Student: The target is the helix-turn-helix domain protein from Mucisphaera calidilacus: MSLAQWASGVTMSAADGRERFPVPRQIVTELDLNEFLAVAEDLTTRRHLNANLRRYLSTISILIVEYQQREGYLSKHTATGVEALKLLKQSNHLTQQDLAEILQTSRSNVGRILTQKGRITADHARRLADHFQLRADLFLE

The starting nanobody, numbered sequentially along its chain, is: DVQLQESGGGLVQAGGSLRLSCAASGSISGFFLVGWWRQAPGKEREFVARIILRTRKALADSVKGRFTISIDSAENTLALQMNRLKPEDTAVYYCFAVEYDLYWGQGTQVTVSS

The predicted pose of the binder on its target:
Amino acid sequence: MSLAQWASGVTMSAADGRERFPVPRQIVTELDLNEFLAVAEDLTTRRHLNANLRRYLSTISILIVEYQQREGYLSKHTATGVEALKLLKQSNHLTQQDLAEILQTSRSNVGRILTQKGRITADHARRLADHFQLRADLFLE
Amino acid sequence: DVQLQESGGGLVQAGGSLRLSCAASGSISGFFLVGWWRQAPGKEREFVARIILRTRKALADSVKGRFTISIDSAENTLALQMNRLKPEDTAVYYCFAVEYDLYWGQGTQVTVSS
């Protein structure tokens, strides 16, 4: 049983009573990110934050920044979606067959994509994003 | 020790335009959430616009279609382009940013005369 299956929220004291917020956790998926971004947006649109909410905001902000730095590294070190794919293939020790399974295409089509004789489609980008827990637009040109 | 500095405020006639800028002591692109709030005399602060992760934009309903928020990469600033200004837009405009904490600028006055 994972921590995510145990956590449904945490009650925090707020200026106008008790409120429930997500338990802080490492941001791994886009769904995780969107959950904590929504909370950060809410807290930053309030006129006042008490000390408990300010500490909570600081905690989730660290998690958001860490996730952003991971994605920023890929964006900074790759100029194209194919370069991002090559970096991920190399760093994860994946074969062309592994990528073919991820993209649900043939190994030969993966070879065409990697040599820029084929394109990364929107469906390919979505599958890569799901697999690597990254944004799909990192792979699109 | 993040410092935010607004500029571009002033007096303008109704229907006119102004562009506000906000510079950070570091890089404005380093904040995952940046935006603008405003406070009219005798009123509470209200949200105007924000950008999350450099691309996810939102604007208050009262300014949609008139205001545009952006990051100016060349100047490394957060910008608020305000068009078709109304007297109701008269307020002090505050830049805000979030990294590990919430930071506010000191504000810049926008006055829209009829």

Tutor: All the structures and binding outcomes here come from computation, not measurement.

Student: Does R56Q raise predicted binding?

Tutor: It doesn't; binding is about level. In the binder's CDR2, Arg56 forms a salt bridge with target Glu30 and a hydrogen bond to Asn34. Neutral glutamine keeps no lasting contact, so those links seem dispensable here. The starting design stays.

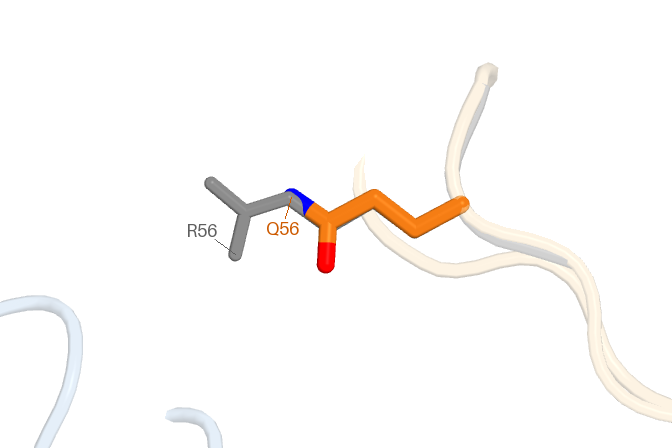
R56Q, with the old binder laid onto the new pose and no target residue near enough to draw; close-ups show old side chains in gray, new ones in orange and target residues in blue. Here and below, any dashes link polar atoms that lie close in one sampled model; the text counts only contacts that most of the models share.

Student: Weaker or stronger: the binder with R50I and I52F?

Tutor: Weaker, by prediction. In CDR2, Arg50 pairs with target Glu41, while Ile52 rests against Leu37 and Glu41. The variant cannot be placed reliably. Losing the charge pair or fitting in a bulky ring could be responsible, and neither substitution is kept.

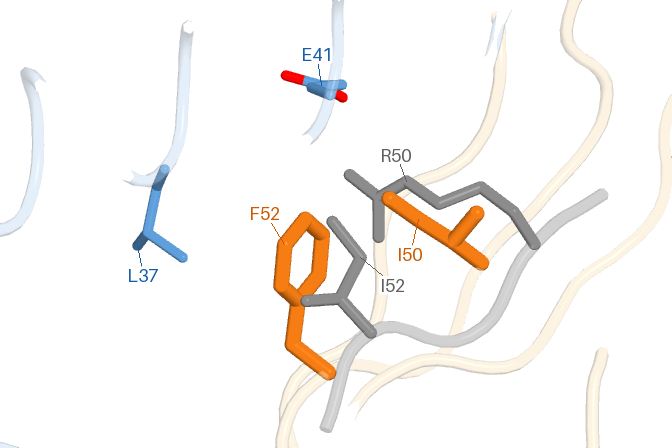
R50I and I52F beside target Leu37 and Glu41.

Student: Can I order F32Y without worrying about losing binding?

Tutor: Yes, predicted binding improves. Phe32 in CDR1 lies against target Ala40, Ser61 and Ile64. Tyrosine keeps those contacts, adds Leu37 and Val65, and hydrogen-bonds to Ser61. A ring with a polar tip seems to suit this mostly nonpolar patch, even though binder Asp101 loses its salt bridge to target Arg54. This becomes the best design so far.

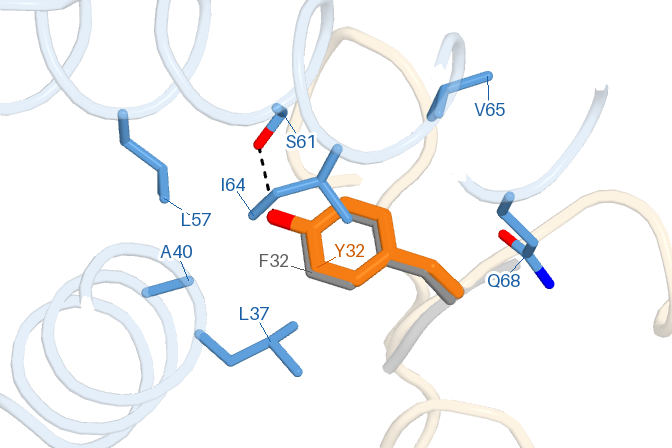
F32Y among target Leu37, Ala40, Ser61, Ile64 and Val65.

Student: After Y32F and L53G, is the binder expected to attach better?

Tutor: No, far less well, and its placement becomes uncertain. Binder position 32 gives up its hydroxyl, and glycine removes the CDR2 side chain that meets target Leu37 and Gln68. The starting design manages with Phe32, which casts suspicion on Gly53, through lost packing or a looser loop. Tyr32 and Leu53 stay.

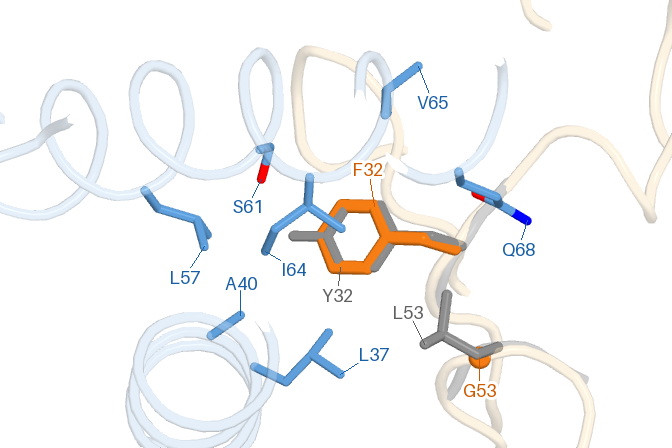
Y32F and L53G laid onto the earlier pose, near target Leu37, Ser61 and Gln68.

Student: Tell me whether Y32H with R50G raises binding.

Tutor: It doesn't; predicted binding falls sharply, with no dependable pose. Histidine is smaller and more polar than the tyrosine covering target Leu37, Ile64 and Val65, and glycine cannot replace binder Arg50's salt bridge to target Glu41. Either loss could matter.

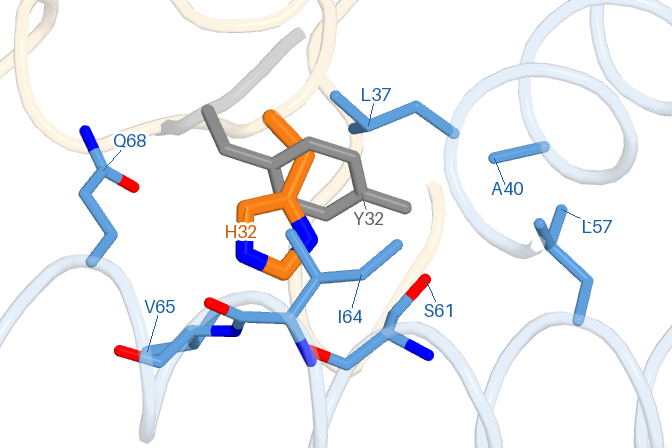
Y32H laid onto the earlier pose, near target Leu37, Ser61, Ile64 and Val65.

Student: Is the design with Y32S and R54K weaker or stronger?

Tutor: Much weaker in the prediction, which settles on no clear arrangement. Binder Arg54 in CDR2 has no persistent contact, and lysine preserves its charge. Serine at 32 is the likelier cause, since it keeps a hydroxyl but lacks the ring that spans the target's nonpolar patch.

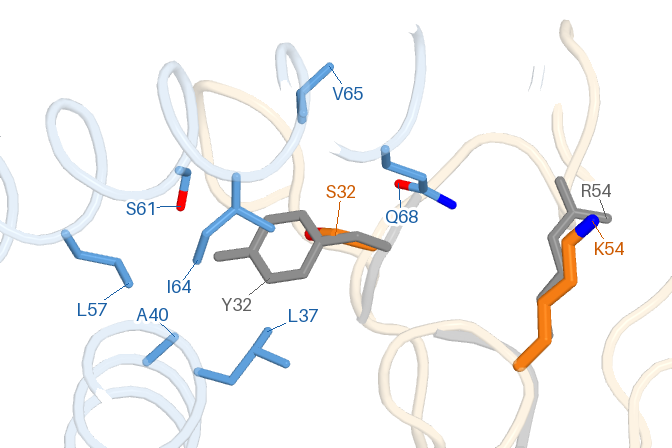
Y32S and R54K laid onto the earlier pose, with target Leu37, Ala40, Ser61 and Ile64.

Student: Can I order Y32N with Y100L without risking binding?

Tutor: No, binding is expected to drop steeply, and the pose is unreliable. Besides Tyr32, the binder loses CDR3's Tyr100, which lies against target Ile62 and Val65 and makes a backbone hydrogen bond to Ser58. Both replacements are smaller and nonaromatic, and their effects cannot be separated.

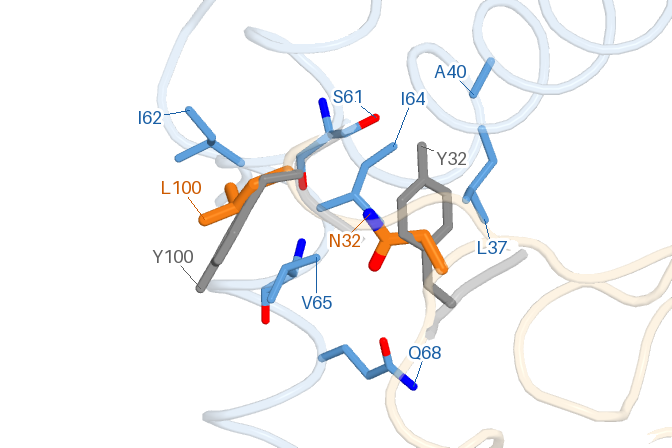
Y32N and Y100L laid onto the earlier pose, near target Ser61, Ile62, Ile64 and Val65.

Student: Does the binder attach better after R54N?

Tutor: No, about as before in the model. Binder Arg54 holds nothing steadily, and asparagine only grazes target Gln68, while binder Leu33 slips off target Thr44. The charge at 54 seems to matter little here. The best design so far still carries only F32Y.

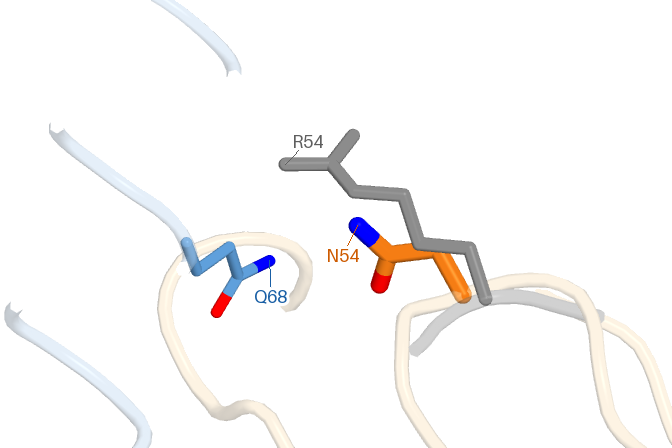
R54N beside target Gln68.

Student: Say whether Y100S raises binding.

Tutor: It doesn't; it lowers predicted binding. Serine keeps the backbone hydrogen bond to target Ser58 but loses the packing on Ile62 and Val65. A new contact between binder Trp37 and target Thr44 does not make up for it. The large side chain appears to matter, so Tyr100 stays.

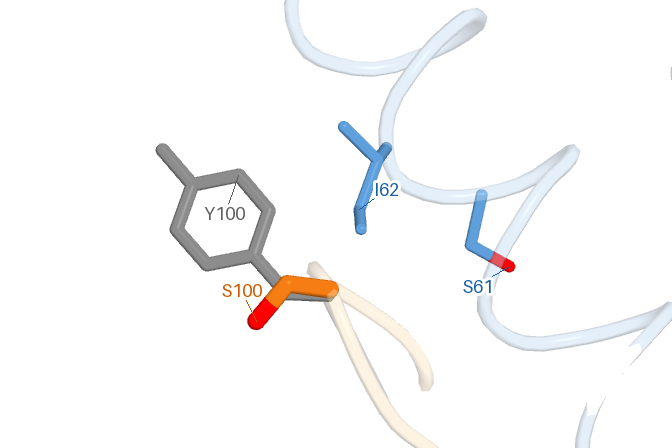
Y100S near target Ser61 and Ile62, with the old binder laid onto the new pose.

Student: Weaker or stronger with A58G?

Tutor: Neither, as modelled. Binder Ala58 in CDR2 only brushes target Glu41, and glycine makes no regular contact. The methyl group apparently contributes little, and the substitution is not carried forward.

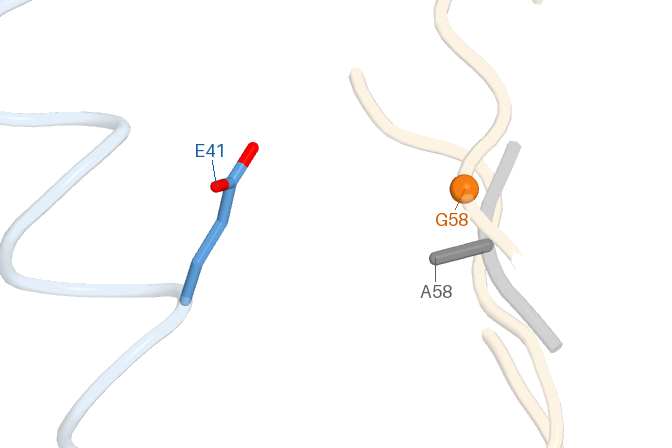
A58G beside target Glu41.

Student: Could I order L53T with V98T and expect to keep binding?

Tutor: No, predicted binding drops. Binder Thr53 still meets target Leu37 and Gln68, and Thr98 in CDR3 skims Thr44 and Ser61 as valine does. Binder Ser29 and Glu99 even gain hydrogen bonds to target Ser75 and His77, and Tyr32 reaches target Leu74. The contacts don't explain the decline, though both replacements are more polar.

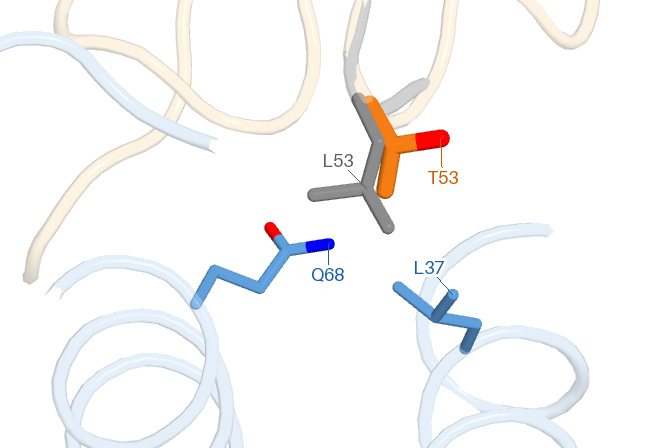
L53T near target Leu37 and Gln68, with the old binder laid onto the new pose.

Student: After Y32I, does the binder attach better?

Tutor: No, it is predicted to attach far less well, with no trustworthy pose. This design changes binder position 32 alone, and shows that being hydrophobic is not enough. Branched isoleucine probably cannot cover the surface from target Leu37 to Val65 as a flat ring does, and its side chain offers Ser61 no hydrogen bond.

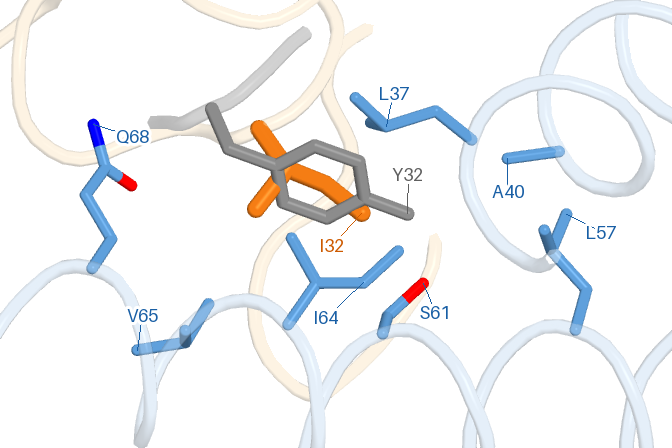
Y32I laid onto the earlier pose, among target Leu37, Ala40, Ser61, Ile64 and Val65.

Student: Do T55D and E99H together raise binding?

Tutor: They do, by a large predicted margin. Binder position 55 in CDR2 has no stable contact before or after. In CDR3, Glu99 only skirts target Ser61 and Val65, whereas histidine settles against Val65, Thr78 and Ala79. Binder Phe31 also gains target Thr78, and Tyr100 gains Ala79 and Ala84.

A mostly neutral ring may suit this uncharged patch better than a carboxylate, although Asp55 could contribute indirectly. Both substitutions join Tyr32 in the best design so far.

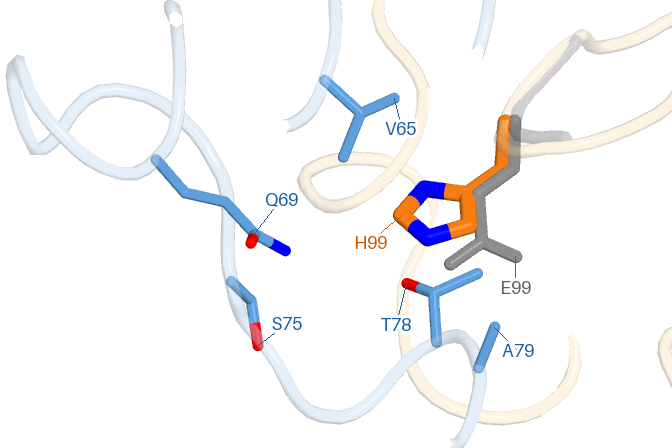
E99H near target Val65, Thr78 and Ala79, with the old binder laid onto the new pose.

Student: Weaker or stronger: the binder with R50L and A58K?

Tutor: Stronger, the prediction says. Binder Leu50 gives up arginine's salt bridge to target Glu41 and only lightly touches Glu41, Thr44 and Thr45. Lys58, however, reaches Glu41 and pairs with it, as does binder Arg56, which lets go of target Asn34. Binder Phe96 also gains contact with target Thr44.

The positive charge is thus relocated, whereas the earlier designs that remove Arg50 introduce no replacement. That may explain the difference, though neither substitution is tested alone. Both enter the best design so far.

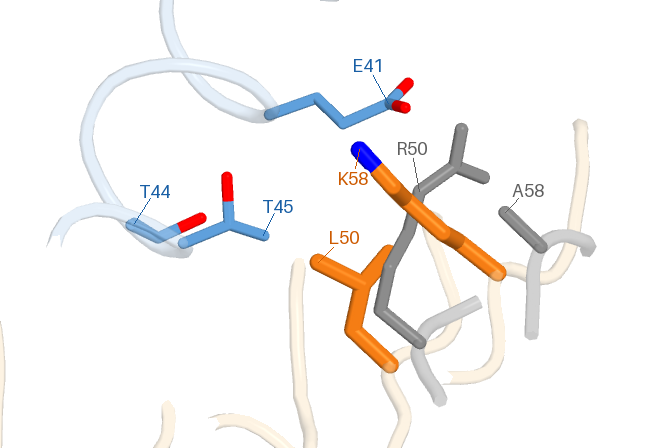
R50L and A58K beside target Glu41, Thr44 and Thr45.

Student: Can I order F31G without worrying about binding?

Tutor: No, the model has binding fall. Phe31 in CDR1 leans on target Thr78, and glycine loses that contact. Binder His99 also leaves Thr78, and Tyr100 leaves target Ala79 and Glu83. The ring may help seat CDR3 against this target loop, so Phe31 stays.

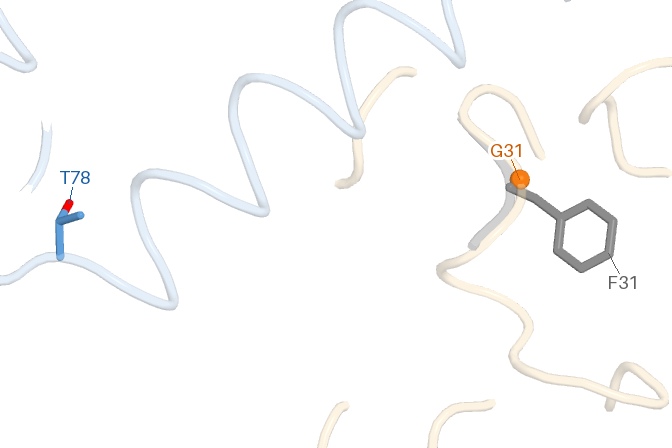
F31G beside target Thr78.

Student: With G30S and H99R, does the binder attach better?

Tutor: No, less well by prediction. Binder position 30 in CDR1 stays in faint contact around target Leu74 and Ser75. Arg99 trades histidine's packing on target Val65 and Thr78 for contact with Thr80 and a salt bridge to Glu83, which binder Tyr103 also meets. Meanwhile, binder Phe31 loses target Thr78, and Tyr100 loses Ala79 and Leu87. The new charge pair seems not to repay the lost packing, though Ser30 may share the blame.

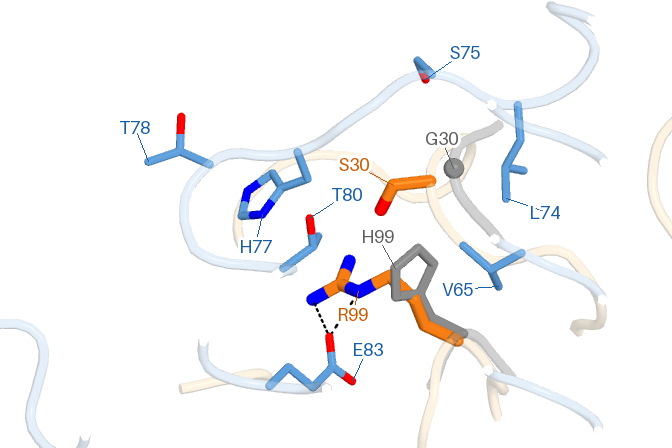
G30S and H99R near target Val65, Leu74, Ser75, Thr78, Thr80 and Glu83.

Student: Which design is best overall?

Tutor: The one carrying F32Y, R50L, T55D, A58K and E99H. Its predicted binding is far better than the starting design's, and its interface is modelled with confidence.

Its sequence is: DVQLQESGGGLVQAGGSLRLSCAASGSISGFYLVGWWRQAPGKEREFVALIILRDRKKLADSVKGRFTISIDSAENTLALQMNRLKPEDTAVYYCFAVHYDLYWGQGTQVTVSS

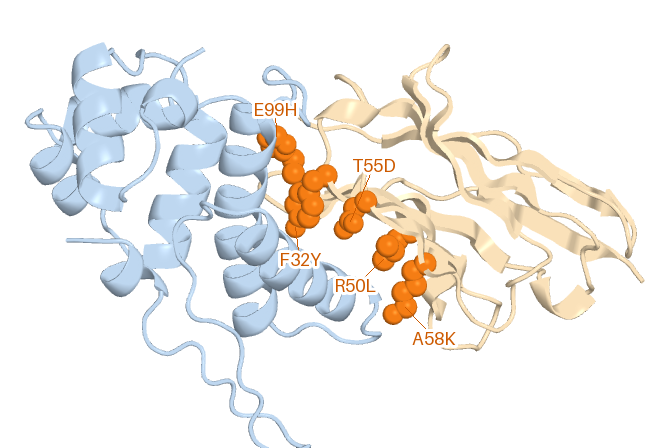
The whole final complex, with the target in pale blue, the binder in pale orange and side chains that differ from the start as orange spheres.

Student: What does this target want from a binder?

Tutor: The predictions favor aromatic packing, above all tyrosine at binder position 32, covering target Leu37, Ala40, Ile64 and Val65 and hydrogen-bonding to Ser61. They also favor a large ring at binder 100, against target Ile62, Val65 and the stretch from Ala79 to Leu87, with Phe31 and probably His99 holding target Thr78.

Target Glu41 appears to want a positive partner, supplied in the best design by binder Lys58 and Arg56. Binder Leu53 seems worth keeping, though it is only changed in pairs. The framework's Trp37, Glu44, Arg45 and Phe47 meet the target from Thr44 to Arg47, but no substitution tests them.

The predictions argue against nonaromatic residues at binder 32, tiny ones at 31 or 100, leaving target Glu41 unpaired, and giving up broad packing for a single salt bridge.